Q: The target is acyl-coenzyme A thioesterase THEM4 from Anoxybacter fermentans: MEGKNMEDLNMCFACGKDNPIGFKLVFREVGENKVMAIFTPEEFHQGYPEVMHGGLITTLLDEAMAKVINFRGIQAVTATLEVKFRNPVPIGRELKIFGELVEEKKRRCGMKAWVEDEEGNILAEASAVFIKL

The starting minibinder is: DYFSYYRAKRLILLVLAQFGDGFGPGSTVRIDIFYEFRDDDNRIKSAYVEAELEDANGKKLTASAFMDFDQ

A model of the two together, with the target as the first chain:
């Protein structure tokens, strides 16, 4: 019984390494409260042709924020999330996905996340409140 | 618990799928998640997700979904 729960996380769509259709994101710490992953969207991630679906972009951003929390050893879940879509997120272009913990309170964490293209332009960005468990 | 992250992400994605292709440049999505916790161990019992998409023209769409984590 115990091993199956860890195997289920390996099939997570956002971060599970064993999920064949998942994002397979690998986040690295790039600052005290900041993480980054590189990701190239594929055709099956599109909404409109050549553009990544906004729901999937939102999932990338939520995962980046969750990874910051995880690296800090905090147990928390998303309570509120706001995403602004600035520019189309192109299929087939290498992106940087960032997450950042901007404020930690007793019961809540204030979070930010964003997507950059290779030139450093912000394509989408998020703010969130996570609640601690 | 570790299942809460997985299930919450699925519920968010299910809600956002209802907006179709509404996520163009200049749009904003706002999501609120309301949890019910179990009394005896403080694990998540259920989650209710509300989302609002406002497009670049100011048109608003709403969507919601509920998940009972005990099922």
């Amino acid at each position: 019984m115990e091993g199956k729960n860890m195997e289920d996380l390996n099939m997570c769509f956002a971060c599970g390494k064993d999920n064949p259709i998942g994002f397979k994101l690998v986040f690295r710490e790039v600052g005290e409260n900041k993480v980054m992953a590189i990701f190239t969207p594929e055709e099956f991630h599109q909404g409109y042709p050549e553009v990544m679906h906004g729901g999937l972009i939102t999932t990338l951003l939520d995962e980046a924020m969750a990874k910051v929390i995880n690296f800090r050893g905090i147990q928390a879940v998303t309570a509120t999330l706001e995403v602004k879509f600035r520019n189309p997120v192109p299929i087939g272009r290498e992106l940087k996905i960032f997450g950042e913990l901007v404020e930690e309170k007793k019961r809540r964490c204030g979070m930010k996340a964003w997507v950059e293209d290779e030139e450093g332009n912000i394509l989408a960005e998020a703010s969130a409140v996570f609640i601690k468990l | 618990d570790y299942f809460s992250y997985y299930r919450a992400k699925r519920l968010i994605l299910l809600v956002l799928a209802q907006f179709g292709d509404g996520f163009g440049p200049g749009s904003t999505v706002r999501i609120d998640i309301f949890y019910e916790f179990r009394d005896d161990d403080n694990r998540i019992k259920s989650a209710y997700v509300e989302a609002e998409l406002e497009d670049a023209n100011g048109k608003k769409l709403t969507a919601s979904a509920f998940m009972d984590f005990d099922q």

A: All structures and binding outcomes here are computed predictions, not laboratory measurements.

Q: The first mutant changes binder Leu14 to Glu, Ala17 to Leu and Asp32 to Arg. Only Asp32 reaches the target, grazing its Ala79 and Thr80. Does this help or harm binding?

A: It helps, by prediction, and becomes the baseline. Leu17 brushes target His53, and binder Leu13 gains contact with target Phe13 and Gly55. Glu14 and Arg32 add no contacts. The helix may sit more snugly, though no single change can be credited.

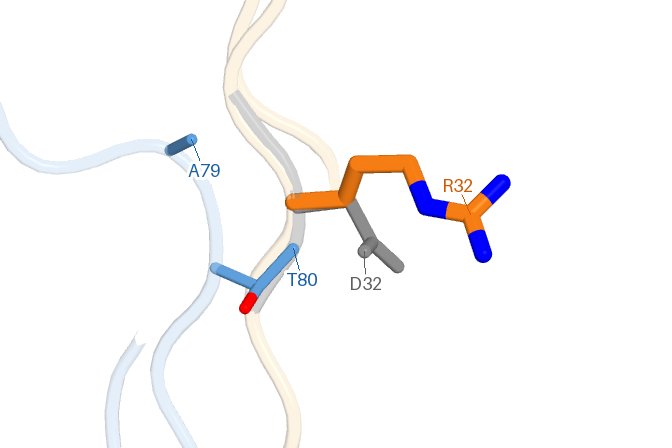
Asp32 to Arg beside target Ala79 and Thr80, with the old side chain gray, the new orange and the target blue. These views use one predicted model apiece and draw its polar contacts as dashes; the text goes by what most predictions agree on, which may be fewer bonds.

Q: Is the binder improved by Gly26 to Ala and Arg30 to Lys? Gly26 shares a backbone hydrogen bond with target Phe85, and Arg30 forms a salt bridge with target Glu82.

A: It appears not; predicted binding worsens, so the baseline stays. Ala26 keeps the bond, while Lys30 touches Glu82 without the salt bridge. Losing that bridge, or glycine's flexibility, may be the cost.

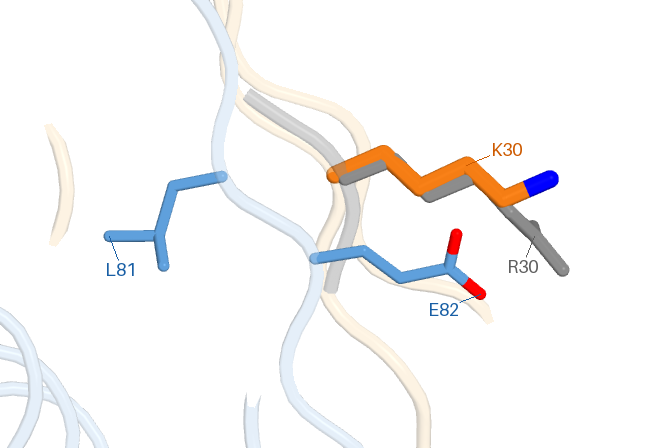
Arg30 to Lys beside target Leu81 and Glu82.

Q: Would Phe3 to Glu and Glu14 to Asp hurt the grip? Neither old residue contacts the target consistently.

A: No, predicted binding holds steady, and the baseline stays. Neither replacement finds a partner. Binder Tyr2 loses target Leu9 and binder Leu13 loses target Gly55, apparently harmlessly.

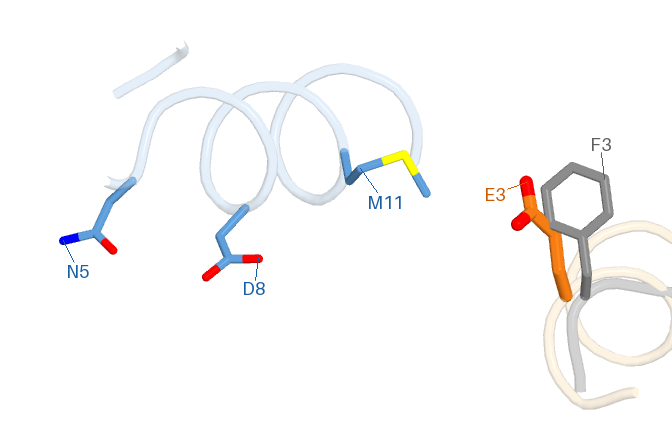
Phe3 to Glu with target Asn5, Asp8 and Met11.

Q: Would Leu16 to Val, Asp21 to Asn and Ile44 to Phe tighten or loosen the grip? Leu16 rests on target Gly55 and Thr58, Asp21 hydrogen-bonds with target Tyr48, and Ile44 skims target Val77.

A: Loosen it, the predictions say, so these are dropped. Val16 keeps its neighbours, Asn21 adds target Gly47, and Phe44 meets target Val77 and Leu133. However, binder Leu13 loses target Gly55 and Leu56, and binder Val29 loses target Val83. Shorter, beta-branched valine may seat the helix poorly.

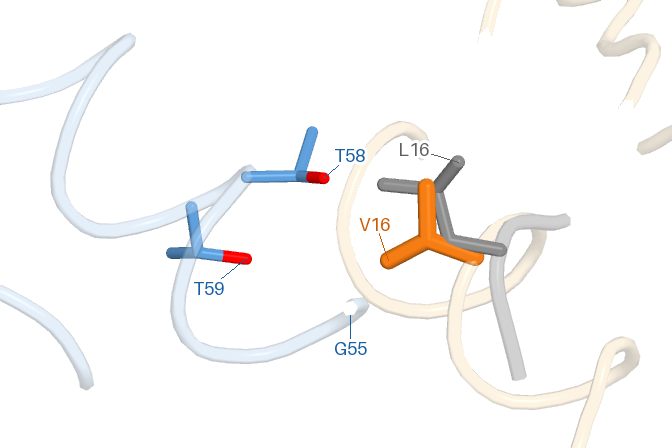
Leu16 to Val beside target Gly55, Thr58 and Thr59.

Q: Tell me whether Leu16 to Ile, Phe23 to Leu and Ser27 to Asn help or harm. Leu16 meets target Gly55 and Thr58, Phe23 covers target His53, Gly54, Gly55 and Phe85, and Ser27 pairs with Phe85's backbone.

A: They harm predicted binding and are discarded. Asn27 keeps the pairing, but Ile16 loses Gly55, and Leu23 loses His53 and Gly55. Binder Gly20's hydrogen bond to His53 also goes. Leucine probably cannot cover what the flat ring does, though Ile16 may share the blame.

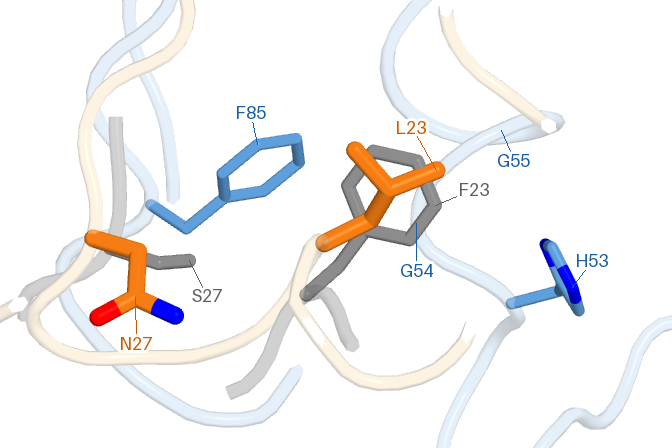
Phe23 to Leu and Ser27 to Asn with target His53, Gly54, Gly55 and Phe85.

Q: Is the binder improved by Ile12 to Met and Ile31 to Val? Ile12 just reaches target Asp62, while Ile31 lies against target Leu81 and pairs with its backbone.

A: It appears so in the predictions, and this becomes the baseline. Met12 settles against Asp62 and Leu81, while Val31 keeps only the backbone bond. Binder Tyr5 gains a hydrogen bond to target Thr78, and binder Leu17 sits closer on target His53. Flexible methionine may use room that the smaller valine frees.

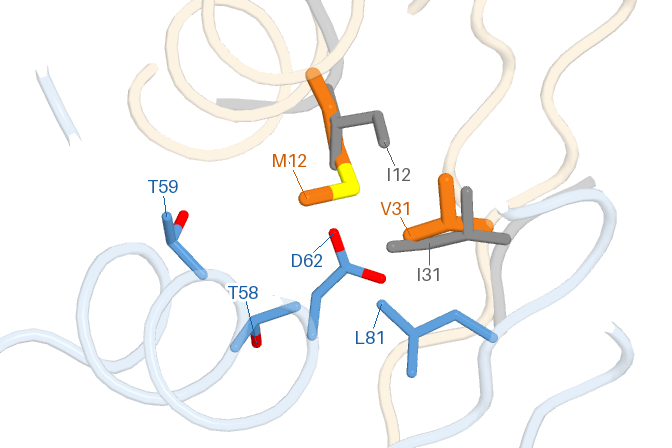
Ile31 to Val and Ile12 to Met with target Thr58, Thr59, Asp62 and Leu81.

Q: Would Phe23 to Gln and Pro25 to Glu hurt the grip? Phe23 covers target His53 through Gly55 and Phe85, and Pro25 leans on target Pro88.

A: Yes, predicted binding weakens greatly, and the baseline stays. The mutant cannot be placed reliably, so its contacts are unknown. Polar side chains plausibly strip the loop of its hydrophobic anchor, and losing proline may also loosen it.

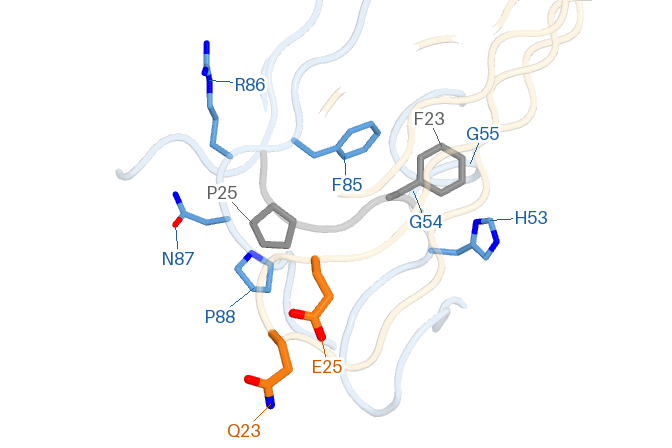
Phe23 to Gln and Pro25 to Glu, overlaid on the baseline pose, near target His53, Phe85 and Pro88.

Q: Would Phe3 to Pro and Val29 to Leu tighten or loosen it? Phe3 now grazes target Asp8, and Val29 sits against target Val83 and Phe85.

A: Neither, by prediction, so neither is kept. Pro3 has no lasting contact. Leu29 retains its backbone bond to Val83 and trades Phe85 for target Thr58, perhaps an even exchange.

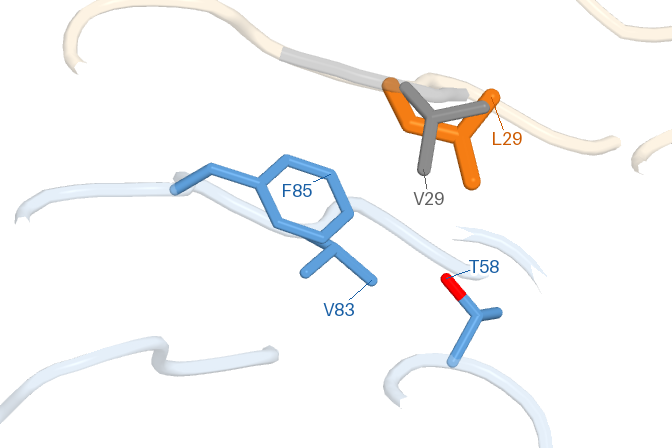
Val29 to Leu with target Thr58, Val83 and Phe85.

Q: Do Phe3 to Glu, Tyr5 to Ile and Tyr6 to Glu help or harm? Phe3 skims target Asp8, Tyr5 touches target Val77 and hydrogen-bonds to Thr78, and Tyr6 meets target Cys12.

A: Neither, really, in the predictions; the baseline stands. Glu3 has no partner, and Ile5 keeps only Val77. Glu6 sits near the similarly charged target Glu63, and binder Lys9 loses its salt bridge to target Asp62. The contacts don't explain why this costs so little.

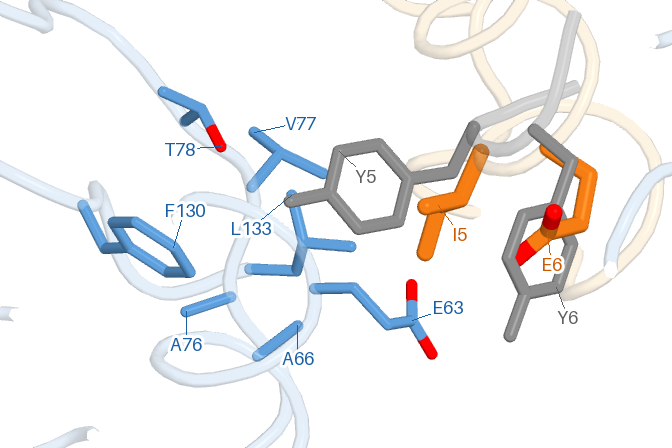
Tyr5 to Ile and Tyr6 to Glu near target Glu63, Val77 and Thr78.

Q: Is the binder improved by Phe3 to Pro and Tyr6 to Glu, replacing the rings beside target Asp8 and Cys12?

A: It appears not; predicted binding is about the same, and the baseline stays. Pro3 meets target Leu9, Glu6 keeps Cys12 while close to target Glu63, and binder Lys9 again loses target Asp62. This end of the helix seems forgiving.

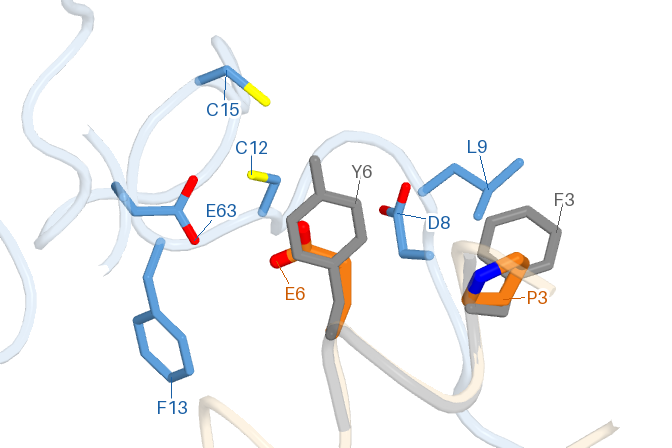
Tyr6 to Glu and Phe3 to Pro near target Asp8, Leu9, Cys12 and Glu63.

Q: Would Tyr2 to Glu, Phe3 to Tyr and Thr28 to Val hurt? Tyr2 and Phe3 lightly touch target Asn70 and Asp8 respectively, and Thr28 rests on target Glu82.

A: No, binding is expected to hold steady, and nothing carries forward. Glu2 grazes Asp8, Tyr3 makes a backbone hydrogen bond with it, and Val28 adds target Lys84. These contacts may be too peripheral to matter.

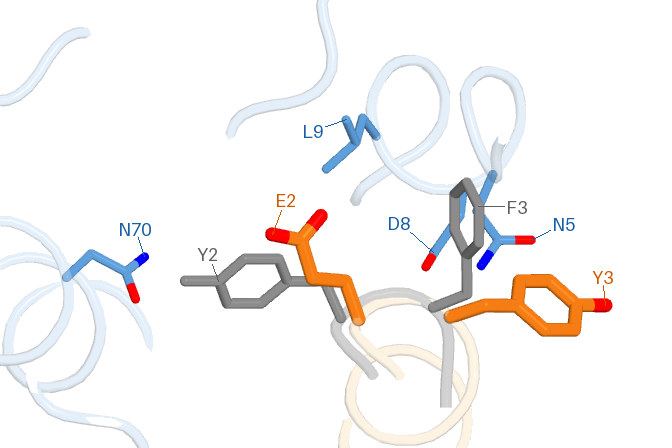
Tyr2 to Glu and Phe3 to Tyr with target Asn5, Asp8, Leu9 and Asn70.

Q: Would Phe3 to Pro and Asp21 to Gly tighten or loosen the grip? The old residues only brush target Asp8 and Tyr48 respectively.

A: Likely neither, as modelled, so the baseline remains. Pro3 has no consistent partner and Gly21 still brushes Tyr48, suggesting that the aspartate side chain contributes little.

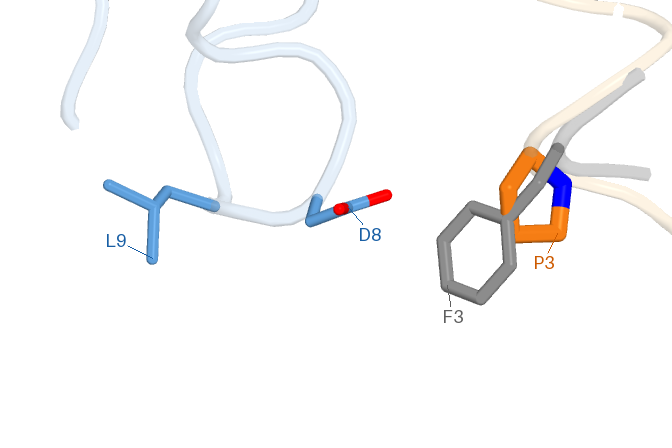
Phe3 to Pro with target Asp8 and Leu9.

Q: Tell me whether Tyr6 to Trp, Gly26 to Leu and Val29 to Tyr help or harm. Tyr6 touches target Cys12, Gly26 pairs with target Phe85, and Val29 nestles against target Val83 and Phe85.

A: They harm predicted binding severely and are dropped. Trp6 adds target Leu9 and the strand's backbone bonds survive, but Tyr29's side chain meets target Thr58 instead of Val83 and Phe85. Tyrosine is probably too bulky here, though the other changes could contribute.

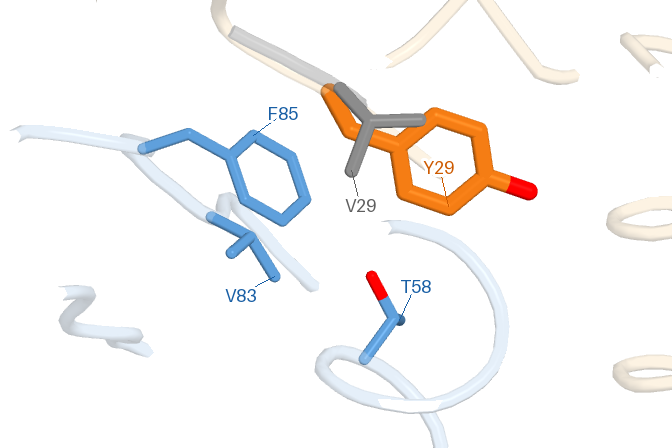
Val29 to Tyr with target Thr58, Val83 and Phe85.

Q: Is the binder improved by Tyr6 to Glu and Asp21 to Gly? Tyr6 lies on target Cys12, and Asp21 skims target Tyr48.

A: It appears not; the prediction hardly moves, and the baseline stays. Gly21 makes a backbone hydrogen bond to Tyr48. Glu6 again neighbours target Glu63, and binder Lys9 loses target Asp62, so that bridge seems dispensable.

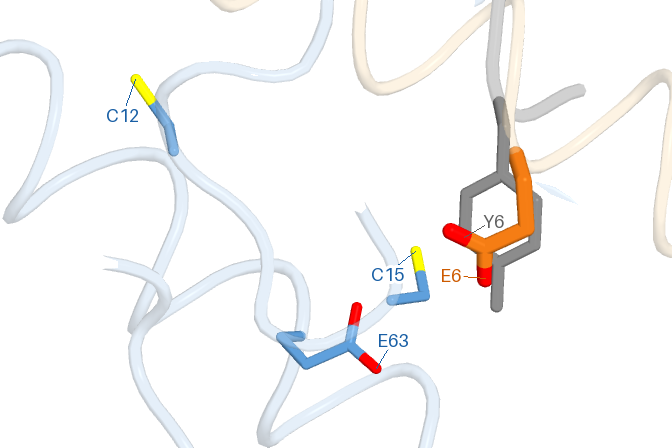
Tyr6 to Glu with target Cys12, Cys15 and Glu63.

Q: Would Leu16 to Val and Tyr35 to Phe hurt? Leu16 contacts target Gly55 and Thr58, while Tyr35 lies on target Val77 and Thr78, hydrogen-bonding to the latter's backbone.

A: Yes, predicted binding weakens, so neither is kept. Phe35, lacking the hydroxyl, retains only Val77. Val16 keeps its neighbours, but binder Leu13 loses target Phe13 and Gly55. Either the missing hydrogen bond or a shifted helix could be responsible.

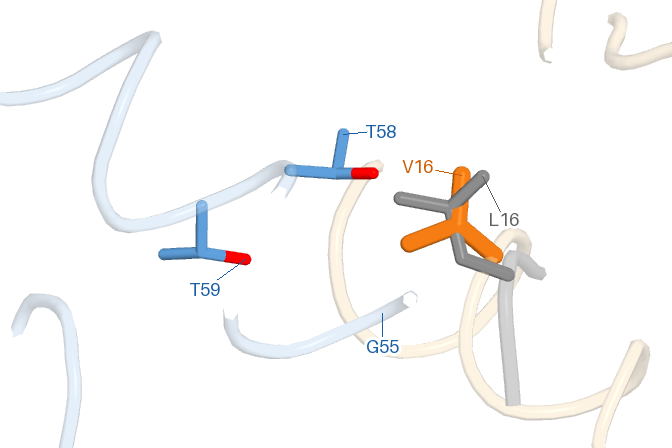
Leu16 to Val with target Gly55, Thr58 and Thr59.

Q: Would Phe3 to Asp, Val29 to Leu and Val31 to Ile tighten or loosen the grip? Phe3 grazes target Asp8, Val29 meets target Val83 and Phe85, and Val31 pairs with target Leu81's backbone.

A: Loosen it, by prediction; the baseline holds. Asp3 has no partner, and Leu29 adds target Thr58. Ile31 regains side-chain contact with Leu81 while binder Met12 loses it. Since Leu29 is tolerated in another mutant, the likely trouble is Ile31 crowding Met12, perhaps together with Leu29.

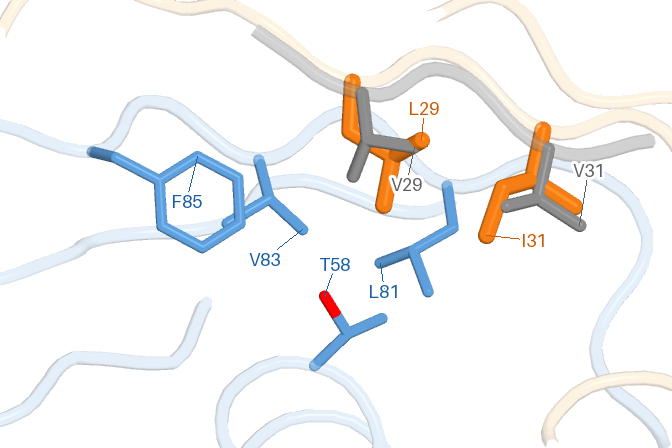
Val29 to Leu and Val31 to Ile with target Thr58, Leu81, Val83 and Phe85.

Q: Do Leu16 to Asn, Leu17 to Arg and Asn42 to Ala help or harm? Leu16 sits on target Gly55 and Thr58, Leu17 on target His53, and Asn42 brushes target Gln75 and Leu133.

A: They harm predicted binding greatly and are discarded. Asn16 keeps its neighbours, Arg17 leaves His53, and Ala42 brushes only Leu133. Binder Leu13 also loses target Phe13 and Gly55. Polar groups probably suit this helix face poorly, since burying them means giving up bonds to water.

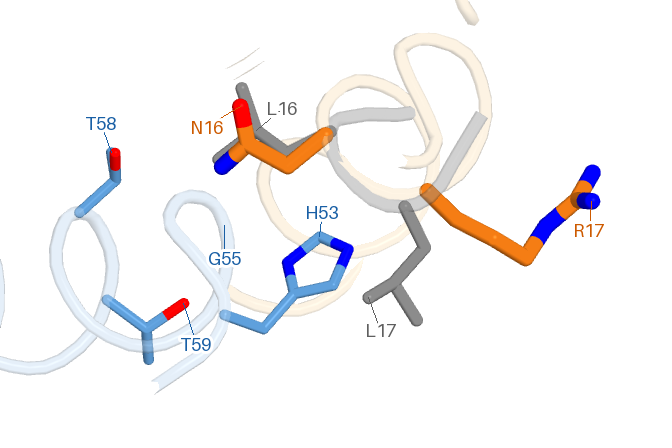
Leu16 to Asn and Leu17 to Arg with target His53, Gly55, Thr58 and Thr59.

Q: Which design is best overall?

A: The best carries Ile12 to Met, Leu14 to Glu, Ala17 to Leu, Ile31 to Val and Asp32 to Arg. It is predicted to bind better than the start, with a confidently modelled interface: DYFSYYRAKRLMLEVLLQFGDGFGPGSTVRVRIFYEFRDDDNRIKSAYVEAELEDANGKKLTASAFMDFDQ

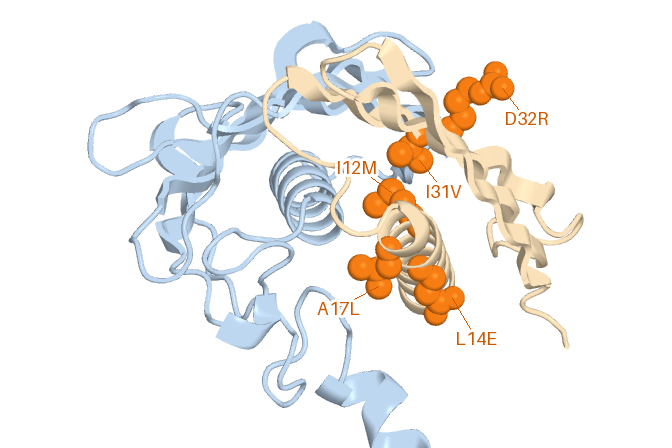
The final complex, target pale blue and binder pale orange, with side chains that differ from the start as orange spheres.

Q: What does this target want from a binder?

A: The predictions favor a strand that pairs with the backbone of target Ala79, Leu81, Val83 and Phe85, beside a hydrophobic helix face. On that helix, binder Leu13, Leu16 and Leu17 cover target His53, Gly55, Leu56 and Thr58, while Met12 reaches target Leu81 alongside the strand's small Val31. The binder's loop favors aromatic Phe23 against target His53 through Gly55 and Phe85. Its strand favors Gly26, a modest aliphatic residue at 29, Arg30 facing target Glu82, and Tyr35 bonding to target Thr78.

Because the changes come in groups, these preferences are inferences. They argue against polar residues at binder positions 16, 17 and 23, beta-branching at 16, and crowding at 29 and 31. Binder positions 2, 3, 5, 6, 21 and 28 tolerate changes but show no predicted gain.